Interviewer: A lysine on our target, a bacterial four helix bundle protein, meets both an aspartate and the aromatic rings of a nanobody's CDR3 loop.

The target sequence is MGQPSFETLEVYRLADALAGDVWNLVMRWPLFARDTIGKQLVRAADSIGANLAEGYGRGSYADNKRFTHIARGSLNETLCWLKRGLERKLIAPEDSDRLKRITDELGPRLNGYLNYINRQLAAQATRGERPKA

The starting nanobody is QVQLVESGGGLVQAGGSLRLSCAASGITFSKYPMAWYRQDPGKQRALVARIFSSGSTNYDDSVKGRFTISRDNAKNTVHLQMNSLKPEDTAVYYCNADRFFGSDNYWGQGTQVTVSS

Backbone model:
């Protein structure tokens, strides 16, 4: 019985939606903003889903935890650049509220996913098993 | 200590007007997007209107053309002018200060708006 695709993870679906919205936003920016904070924002947003996908595929819960922490760090960096974009008036009100909705949900979902991973690691330790993803 | 204090709610007949006010303290007001949310019994709070530090606004479709959000950074206040009120506008209205994309998110205690037929 194979493991489902990482694309079935709700935390991945939210990260993917955020990355898509960030891409569409940054593509509408003036060239200077795109080439400066836009690059950083797109890279950070894309990294959330990429790290979730890598952790999911690594074959142990210990590795999955490590990559999921990196994904949470990438979300924090994304929030930093979004805040800067808002302060620099690069984000229209409608885009701001849409992005806020996704980022407000994604943080708790990442923490919930980490809690799940930690419970699996604790269960393996109780049974004397080597941790797995 | 952050406080958001709403006022101006009450009972009004359909077609009437109310002006809600929210006084903020304990924050650097000019840095916060300010908003009004409403809550119907048994439902989650829903955005009614938001005004950003820049003065740009966003409205729920159901209130466009009837409600106007404004802010006064010198007095640390945000207002919601509610015109052409309908019975379906009846709700508890909450003032919100949300720094966006960070952890700072503050709520007032709410003010009841009741619109009678």
């Amino acid at each position: 019985m194979g493991q489902p695709s990482f694309e079935t993870l709700e935390v991945y679906r939210l990260a993917d939606a955020l990355a898509g919205d960030v891409w569409n936003l940054v593509m509408r920016w003036p060239l200077f903003a795109r080439d400066t904070i836009g690059k950083q924002l797109v890279r950070a947003a894309d990294s959330i889903g990429a790290n979730l996908a890598e952790g999911y595929g690594r074959g142990s819960y210990a590795d999955n935890k490590r990559f999921t922490h990196i994904a949470r760090g990438s979300l924090n960096e994304t929030l930093c650049w979004l805040k800067r974009g808002l302060e620099r008036k690069l984000i229209a009100p409608e885009d701001s509220d849409r992005l806020k909705r996704i980022t407000d949900e994604l943080g708790p979902r990442l923490n919930g996913y980490l809690n799940y991973i930690n419970r699996q690691l604790a269960a393996q330790a109780t049974r004397g098993e080597r941790p797995k993803a | 200590q952050v406080q958001l204090v709403e006022s101006g709610g009450g009972l009004v007949q359909a077609g009437g007007s109310l002006r809600l006010s929210c006084a903020a303290s304990g924050i650097t007001f000019s840095k916060y997007p300010m908003a009004w949310y409403r809550q119907d019994p048994g439902k989650q709070r829903a955005l009614v209107a938001r005004i950003f530090s820049s003065g740009s606004t966003n409205y729920d479709d159901s209130v466009k053309g009837r409600f106007t959000i404004s802010r006064d950074n010198a007095k640390n206040t945000v207002h919601l002018q509610m015109n052409s009120l309908k019975p379906e506008d009846t709700a508890v209205y909450y003032c919100n200060a949300d720094r966006f994309f960070g952890s700072d998110n503050y709520w007032g205690q709410g003010t009841q708006v009741t619109v009678s037929s």

What surrounds that lysine?

Designer: It is target K100, numbering each chain sequentially rather than by an antibody scheme. Beside it lies a helical patch of leucines, L79, L82, L86 and L99, with P93 and the charged K83, K89, E94 and D97 nearby. Every structure and outcome here is a computed view of the interface, not a laboratory measurement.

Interviewer: The first variant makes N58→F and F101→Q in the binder. What happens?

Designer: N58, in CDR2, hydrogen-bonds to target D97, while F101, in CDR3, lies against the target's leucine patch, K83 and K100. The calculation strongly disfavors the pair and yields no reliable pose. Losing either the hydrogen bond or the nonpolar ring could be responsible.

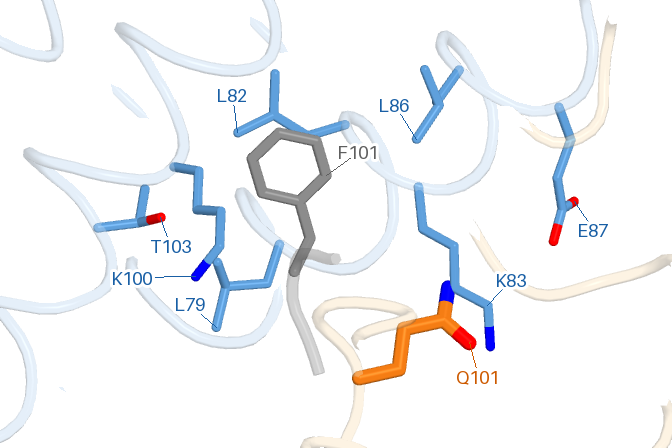
F101→Q laid onto the earlier pose near target L79, L82, K83, L86 and K100, with the old side chain gray, the new one orange and target residues blue. Dashes in these pictures mark polar contacts in a single prediction; the discussion ignores those that don't recur across predictions.

Interviewer: What about N58→D with D98→W?

Designer: Binder N58 bonds to target D97, and binder D98 forms a salt bridge with target K100. This variant is far inferior by the score, and its placement is uncertain. Aspartate may repel D97, and tryptophan cannot supply the lost charge, but the effects aren't separable.

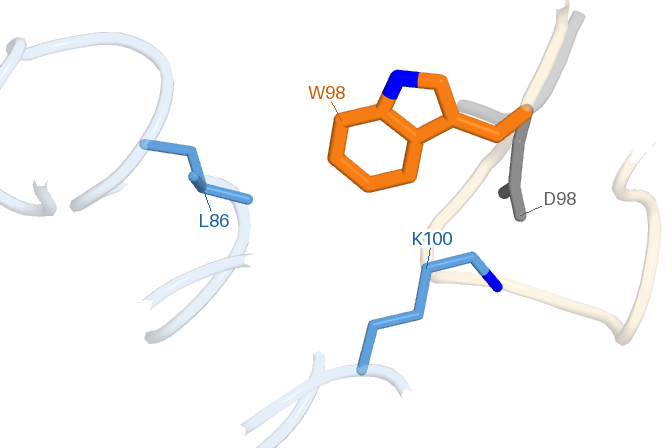
D98→W with target L86 and K100.

Interviewer: And replacing the arginines, R50→N and R99→M?

Designer: R50, in CDR2, makes a salt bridge with target D97; R99, in CDR3, sits near the like charge of target K83. The mutations are predicted to weaken binding greatly, leaving no dependable pose. Any relief from repulsion is perhaps outweighed by the missing bridge.

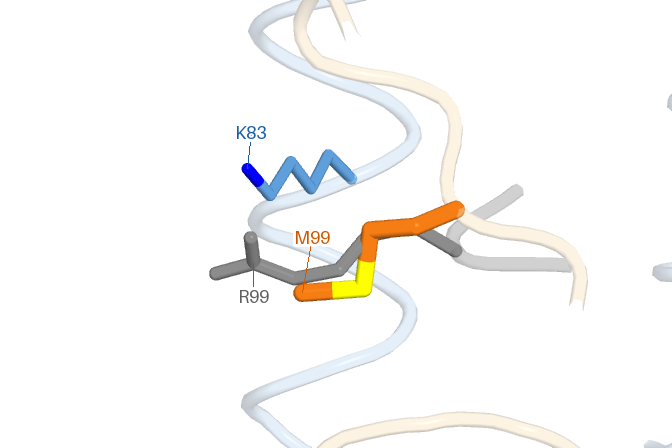
R99→M laid onto the earlier pose beside target K83.

Interviewer: How does F52→V fare alone?

Designer: This CDR2 ring rests against target L86, P93 and S96. Valine is heavily disfavored by the calculation, with no convincing docking. It is still hydrophobic, but probably too short to cover that surface.

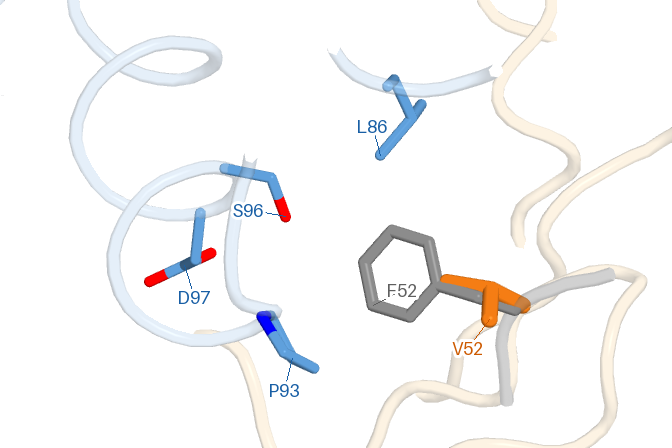
F52→V with target L86, P93, S96 and D97.

Interviewer: Next come S56→L and D98→E.

Designer: S56, in CDR2, touches target P93, and binder D98 pairs with target K100. By the score the variant is much inferior, and no trustworthy pose emerges. Glutamate keeps the charge, so its extra length or leucine's bulk may be the trouble.

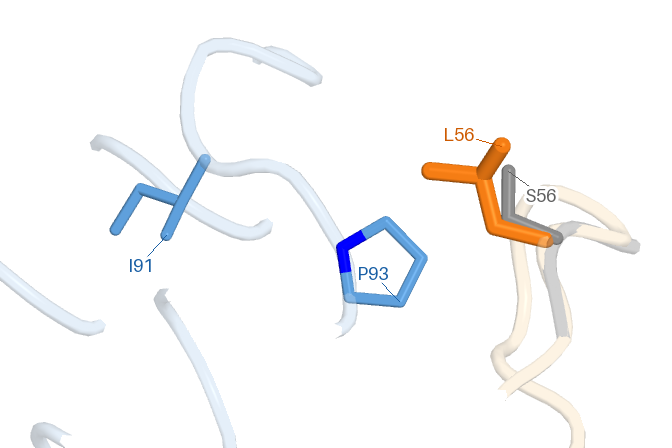
S56→L laid onto the earlier pose near target I91 and P93.

Interviewer: What do R99→G and F100→G do?

Designer: Binder R99 is near target K83, and binder F100 contacts target L86, S96, D97 and K100. Binding is predicted to weaken sharply, and the nanobody has no clear placement. Adjacent glycines remove side-chain packing and may also loosen CDR3.

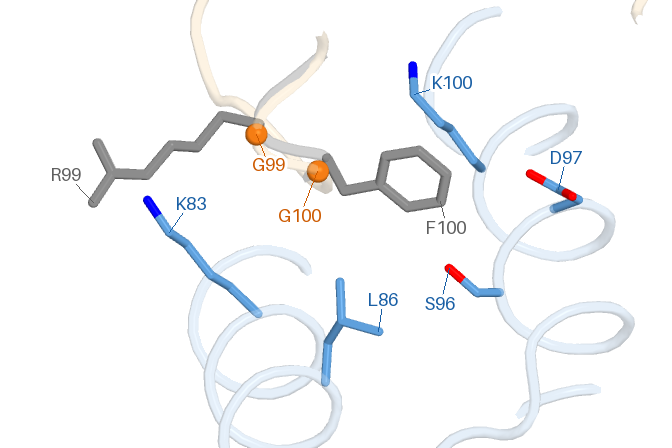
F100→G and R99→G with target K83, L86, S96, D97 and K100.

Interviewer: And R50→Y by itself?

Designer: The arginine lies against target D97 and pairs with its charge. The calculation disfavors tyrosine by a wide margin, without settling on a pose. Together with the earlier asparagine variant, this suggests that a positive charge matters here.

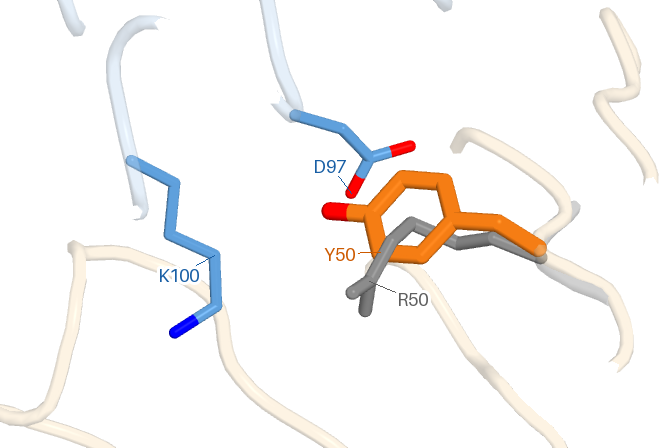
R50→Y laid onto the earlier pose near target D97 and K100.

Interviewer: What about F100→L?

Designer: The binder's ring spans target L86, S96, D97 and K100. Leucine is far inferior by the score, and its contacts can't be read reliably. Hydrophobic character alone is apparently not enough at this position.

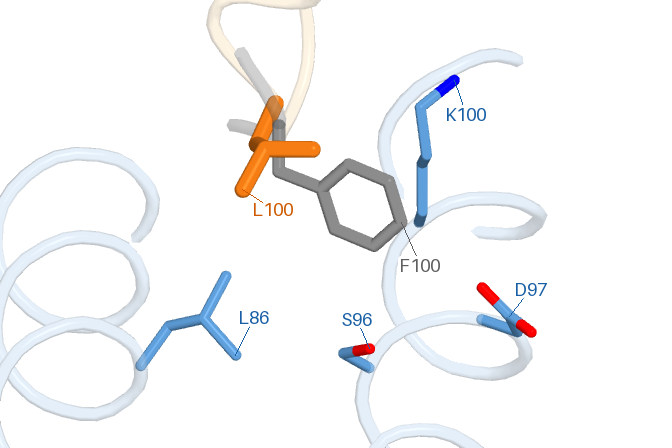
F100→L with target L86, S96, D97 and K100.

Interviewer: Suppose R99→F comes with F101→I.

Designer: Binder R99 neighbors target K83, while F101 covers the target's leucine patch. A large weakening of binding is predicted, with no credible pose. Isoleucine may lack the ring's reach, although the new phenylalanine could also be at fault.

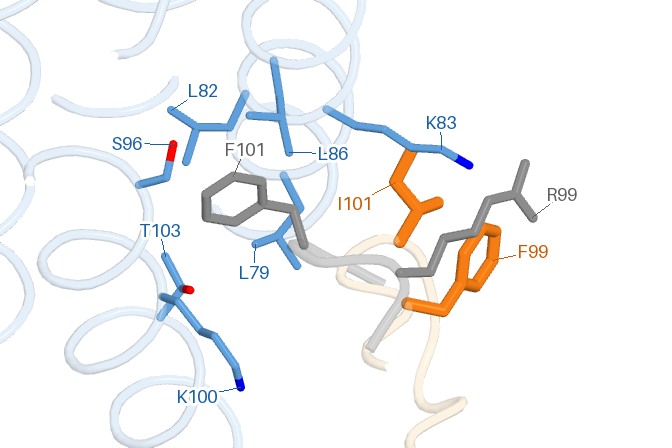
F101→I and R99→F laid onto the earlier pose near target L79, L82, K83, L86 and K100.

Interviewer: How about S54→D and G102→S?

Designer: S54, in CDR2, touches K89 in a target loop; G102, in CDR3, has no consistent target contact. This variant is favored by the calculation and replaces the starting design as the incumbent, so both mutations carry forward. D54 only grazes K89, and S102 brushes target K83. Binder S56 loses its packing against target P93, as does F101 against target L86. Attraction between aspartate and lysine may help, or serine may steady CDR3, but these faint contacts don't establish a cause.

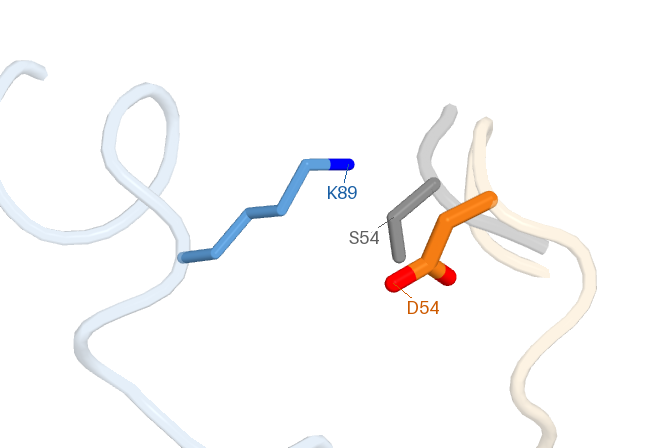
S54→D beside target K89.

Interviewer: On that incumbent, what does D98→G do?

Designer: Binder D98 bridges to target K100, though it also lies near the like charge of target D104. Glycine is predicted to weaken binding severely, and the pose becomes uncertain. The bridge seems worth more than the repulsion costs, though added loop flexibility could contribute.

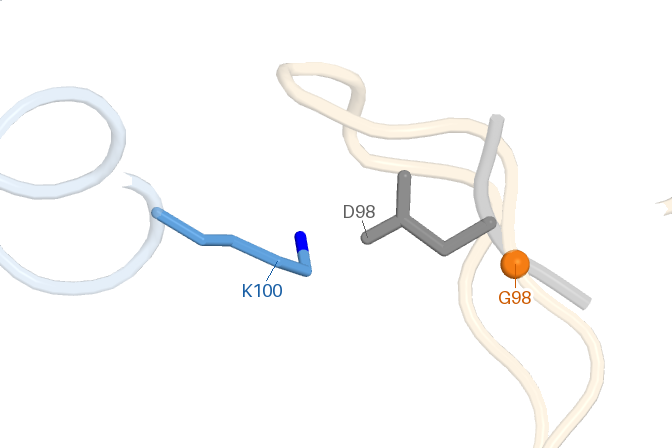
D98→G beside target K100.

Interviewer: And F52→N?

Designer: The ring still meets target L86, P93 and S96. By the score, asparagine is far inferior. It just skims P93, and binder R50 loses its packing against target D97, although F101 regains target L86. As with valine, a smaller side chain probably supports CDR2 less well.

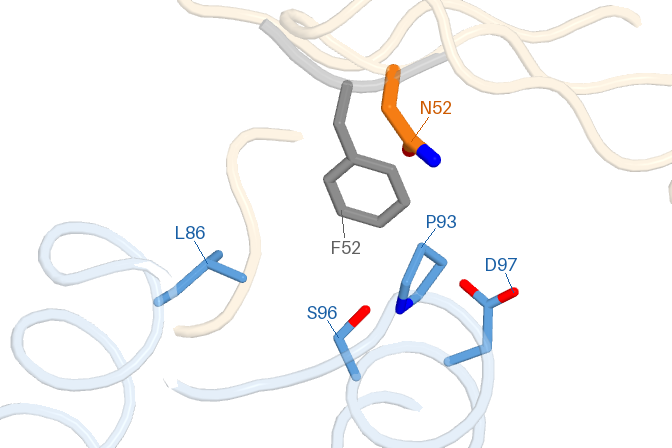
F52→N with target L86, P93, S96 and D97.

Interviewer: What follows from N58→G with F101→T?

Designer: In the incumbent, N58 touches target E94 and bonds to D97, while F101 contacts target L79, L82, K83, L99 and K100. The pair is strongly disfavored by the calculation, with no secure placement. Again a polar contact and a hydrophobic one disappear together, so neither takes the blame alone.

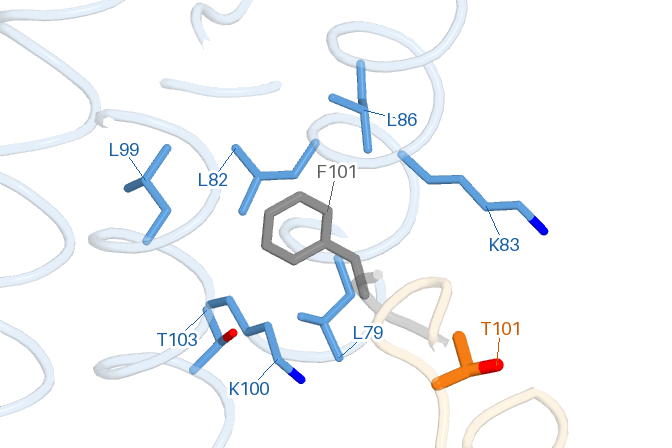
F101→T laid onto the earlier pose near target L79, L82, K83, L99 and K100.

Interviewer: Then take F101→V on its own.

Designer: That ring sits among the target's leucines and against K83 and K100. Valine is predicted to weaken binding greatly and gives no reliable pose. This isolates the position, and suggests the patch needs a large nonpolar surface that glutamine, isoleucine and threonine would also fail to match.

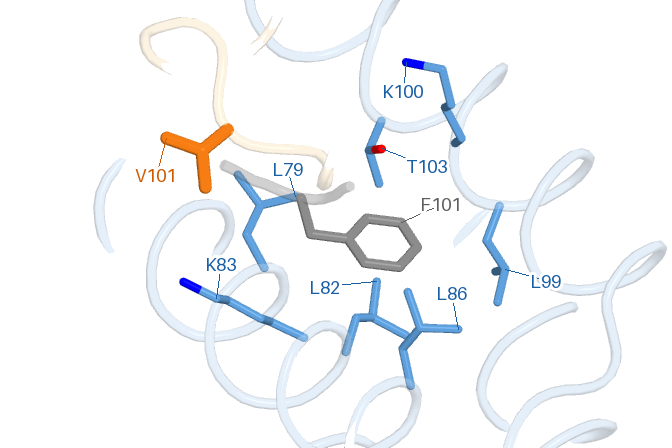
F101→V laid onto the earlier pose near target L79, L82, K83, L86, L99 and K100.

Interviewer: And N58→A alone?

Designer: The asparagine contacts target E94 and hydrogen-bonds to D97. Alanine proves much inferior by the score. It hardly reaches D97, and binder R50 loses its packing there too. The amide plausibly helps organize the contacts around that aspartate, which fits the other variants that replace it.

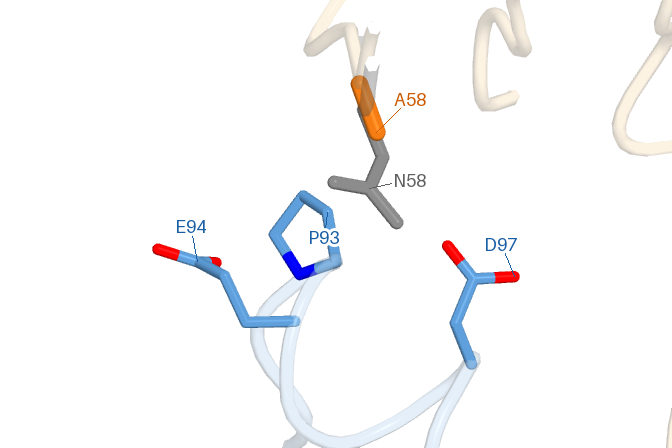
N58→A with target P93, E94 and D97.

Interviewer: What does F100→I give?

Designer: Binder F100 lies against target L86, S96, D97 and K100. Isoleucine is predicted to strengthen binding, and this variant becomes the incumbent. I100 keeps L86 and K100. Meanwhile binder N58 gains target P93, and R50 now rests against target K100 despite their like charges. Since leucine fares poorly, shape may be the reason: isoleucine branches nearer the backbone and could let its neighbors settle closer. But the leucine variant lacks D54 and S102, so the comparison is imperfect.

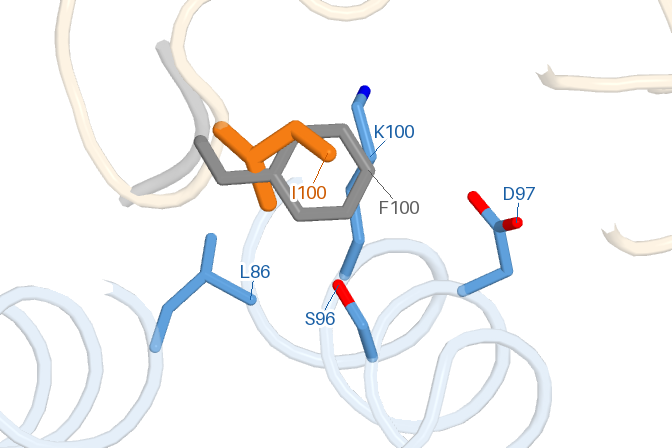
F100→I with target L86, S96, D97 and K100.

Interviewer: How do F52→Q and S56→V fare?

Designer: Binder F52 now packs only against target P93, which S56 scarcely reaches. The calculation heavily disfavors the change. V56 makes contact with P93, but Q52 merely grazes it. Binder R50 loses its packing against target D97 and K100, and N58 against E94. Losing the ring may shift CDR2, consistent with the other F52 mutations, though valine could share the blame.

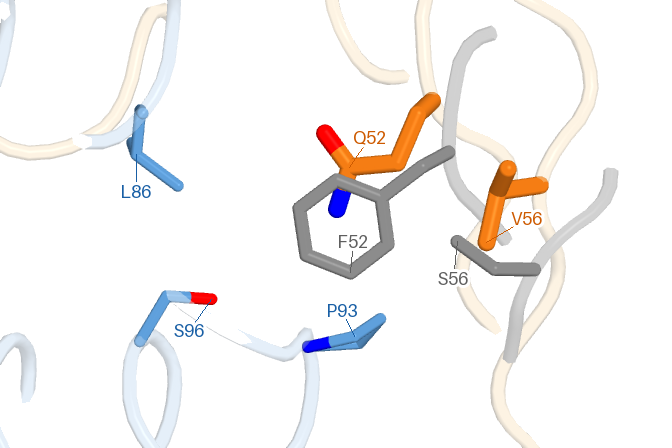
F52→Q and S56→V with target L86, P93 and S96.

Interviewer: Which design is best overall?

Designer: The incumbent carrying S54→D, G102→S and F100→I. It is far superior to the start by the score, and its predicted interface is moderately confident. In that model, binder D54 forms a salt bridge with target K89, and the binder's framework residue L47 touches target D97.

Its sequence is QVQLVESGGGLVQAGGSLRLSCAASGITFSKYPMAWYRQDPGKQRALVARIFSDGSTNYDDSVKGRFTISRDNAKNTVHLQMNSLKPEDTAVYYCNADRIFSSDNYWGQGTQVTVSS

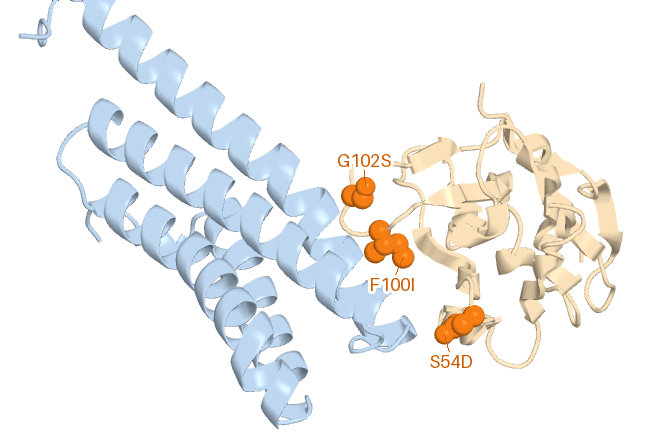
The whole final complex, with the target pale blue, the binder pale orange and side chains that differ from the start as orange spheres.

Interviewer: So what does this target want from a binder?

Designer: The predictions favor a hydrophobic center bordered by matched polar groups. On the binder, that means phenylalanine at 101 for the target's leucine patch, phenylalanine at 52 against target P93, and isoleucine at 100 against target L86 and K100. Around these, they favor the positive R50 and the amide of N58 facing target D97, and the short, acidic D98 facing target K100. Binder D54, opposite target K89, and S102 are supported only as a pair.

The predictions argue against swapping the binder's rings at 52 and 101 for smaller or polar side chains, and against stripping target D97 or K100 of their partners. They also caution against treating hydrophobic residues as interchangeable, because at binder position 100 shape appears to matter as well as chemistry.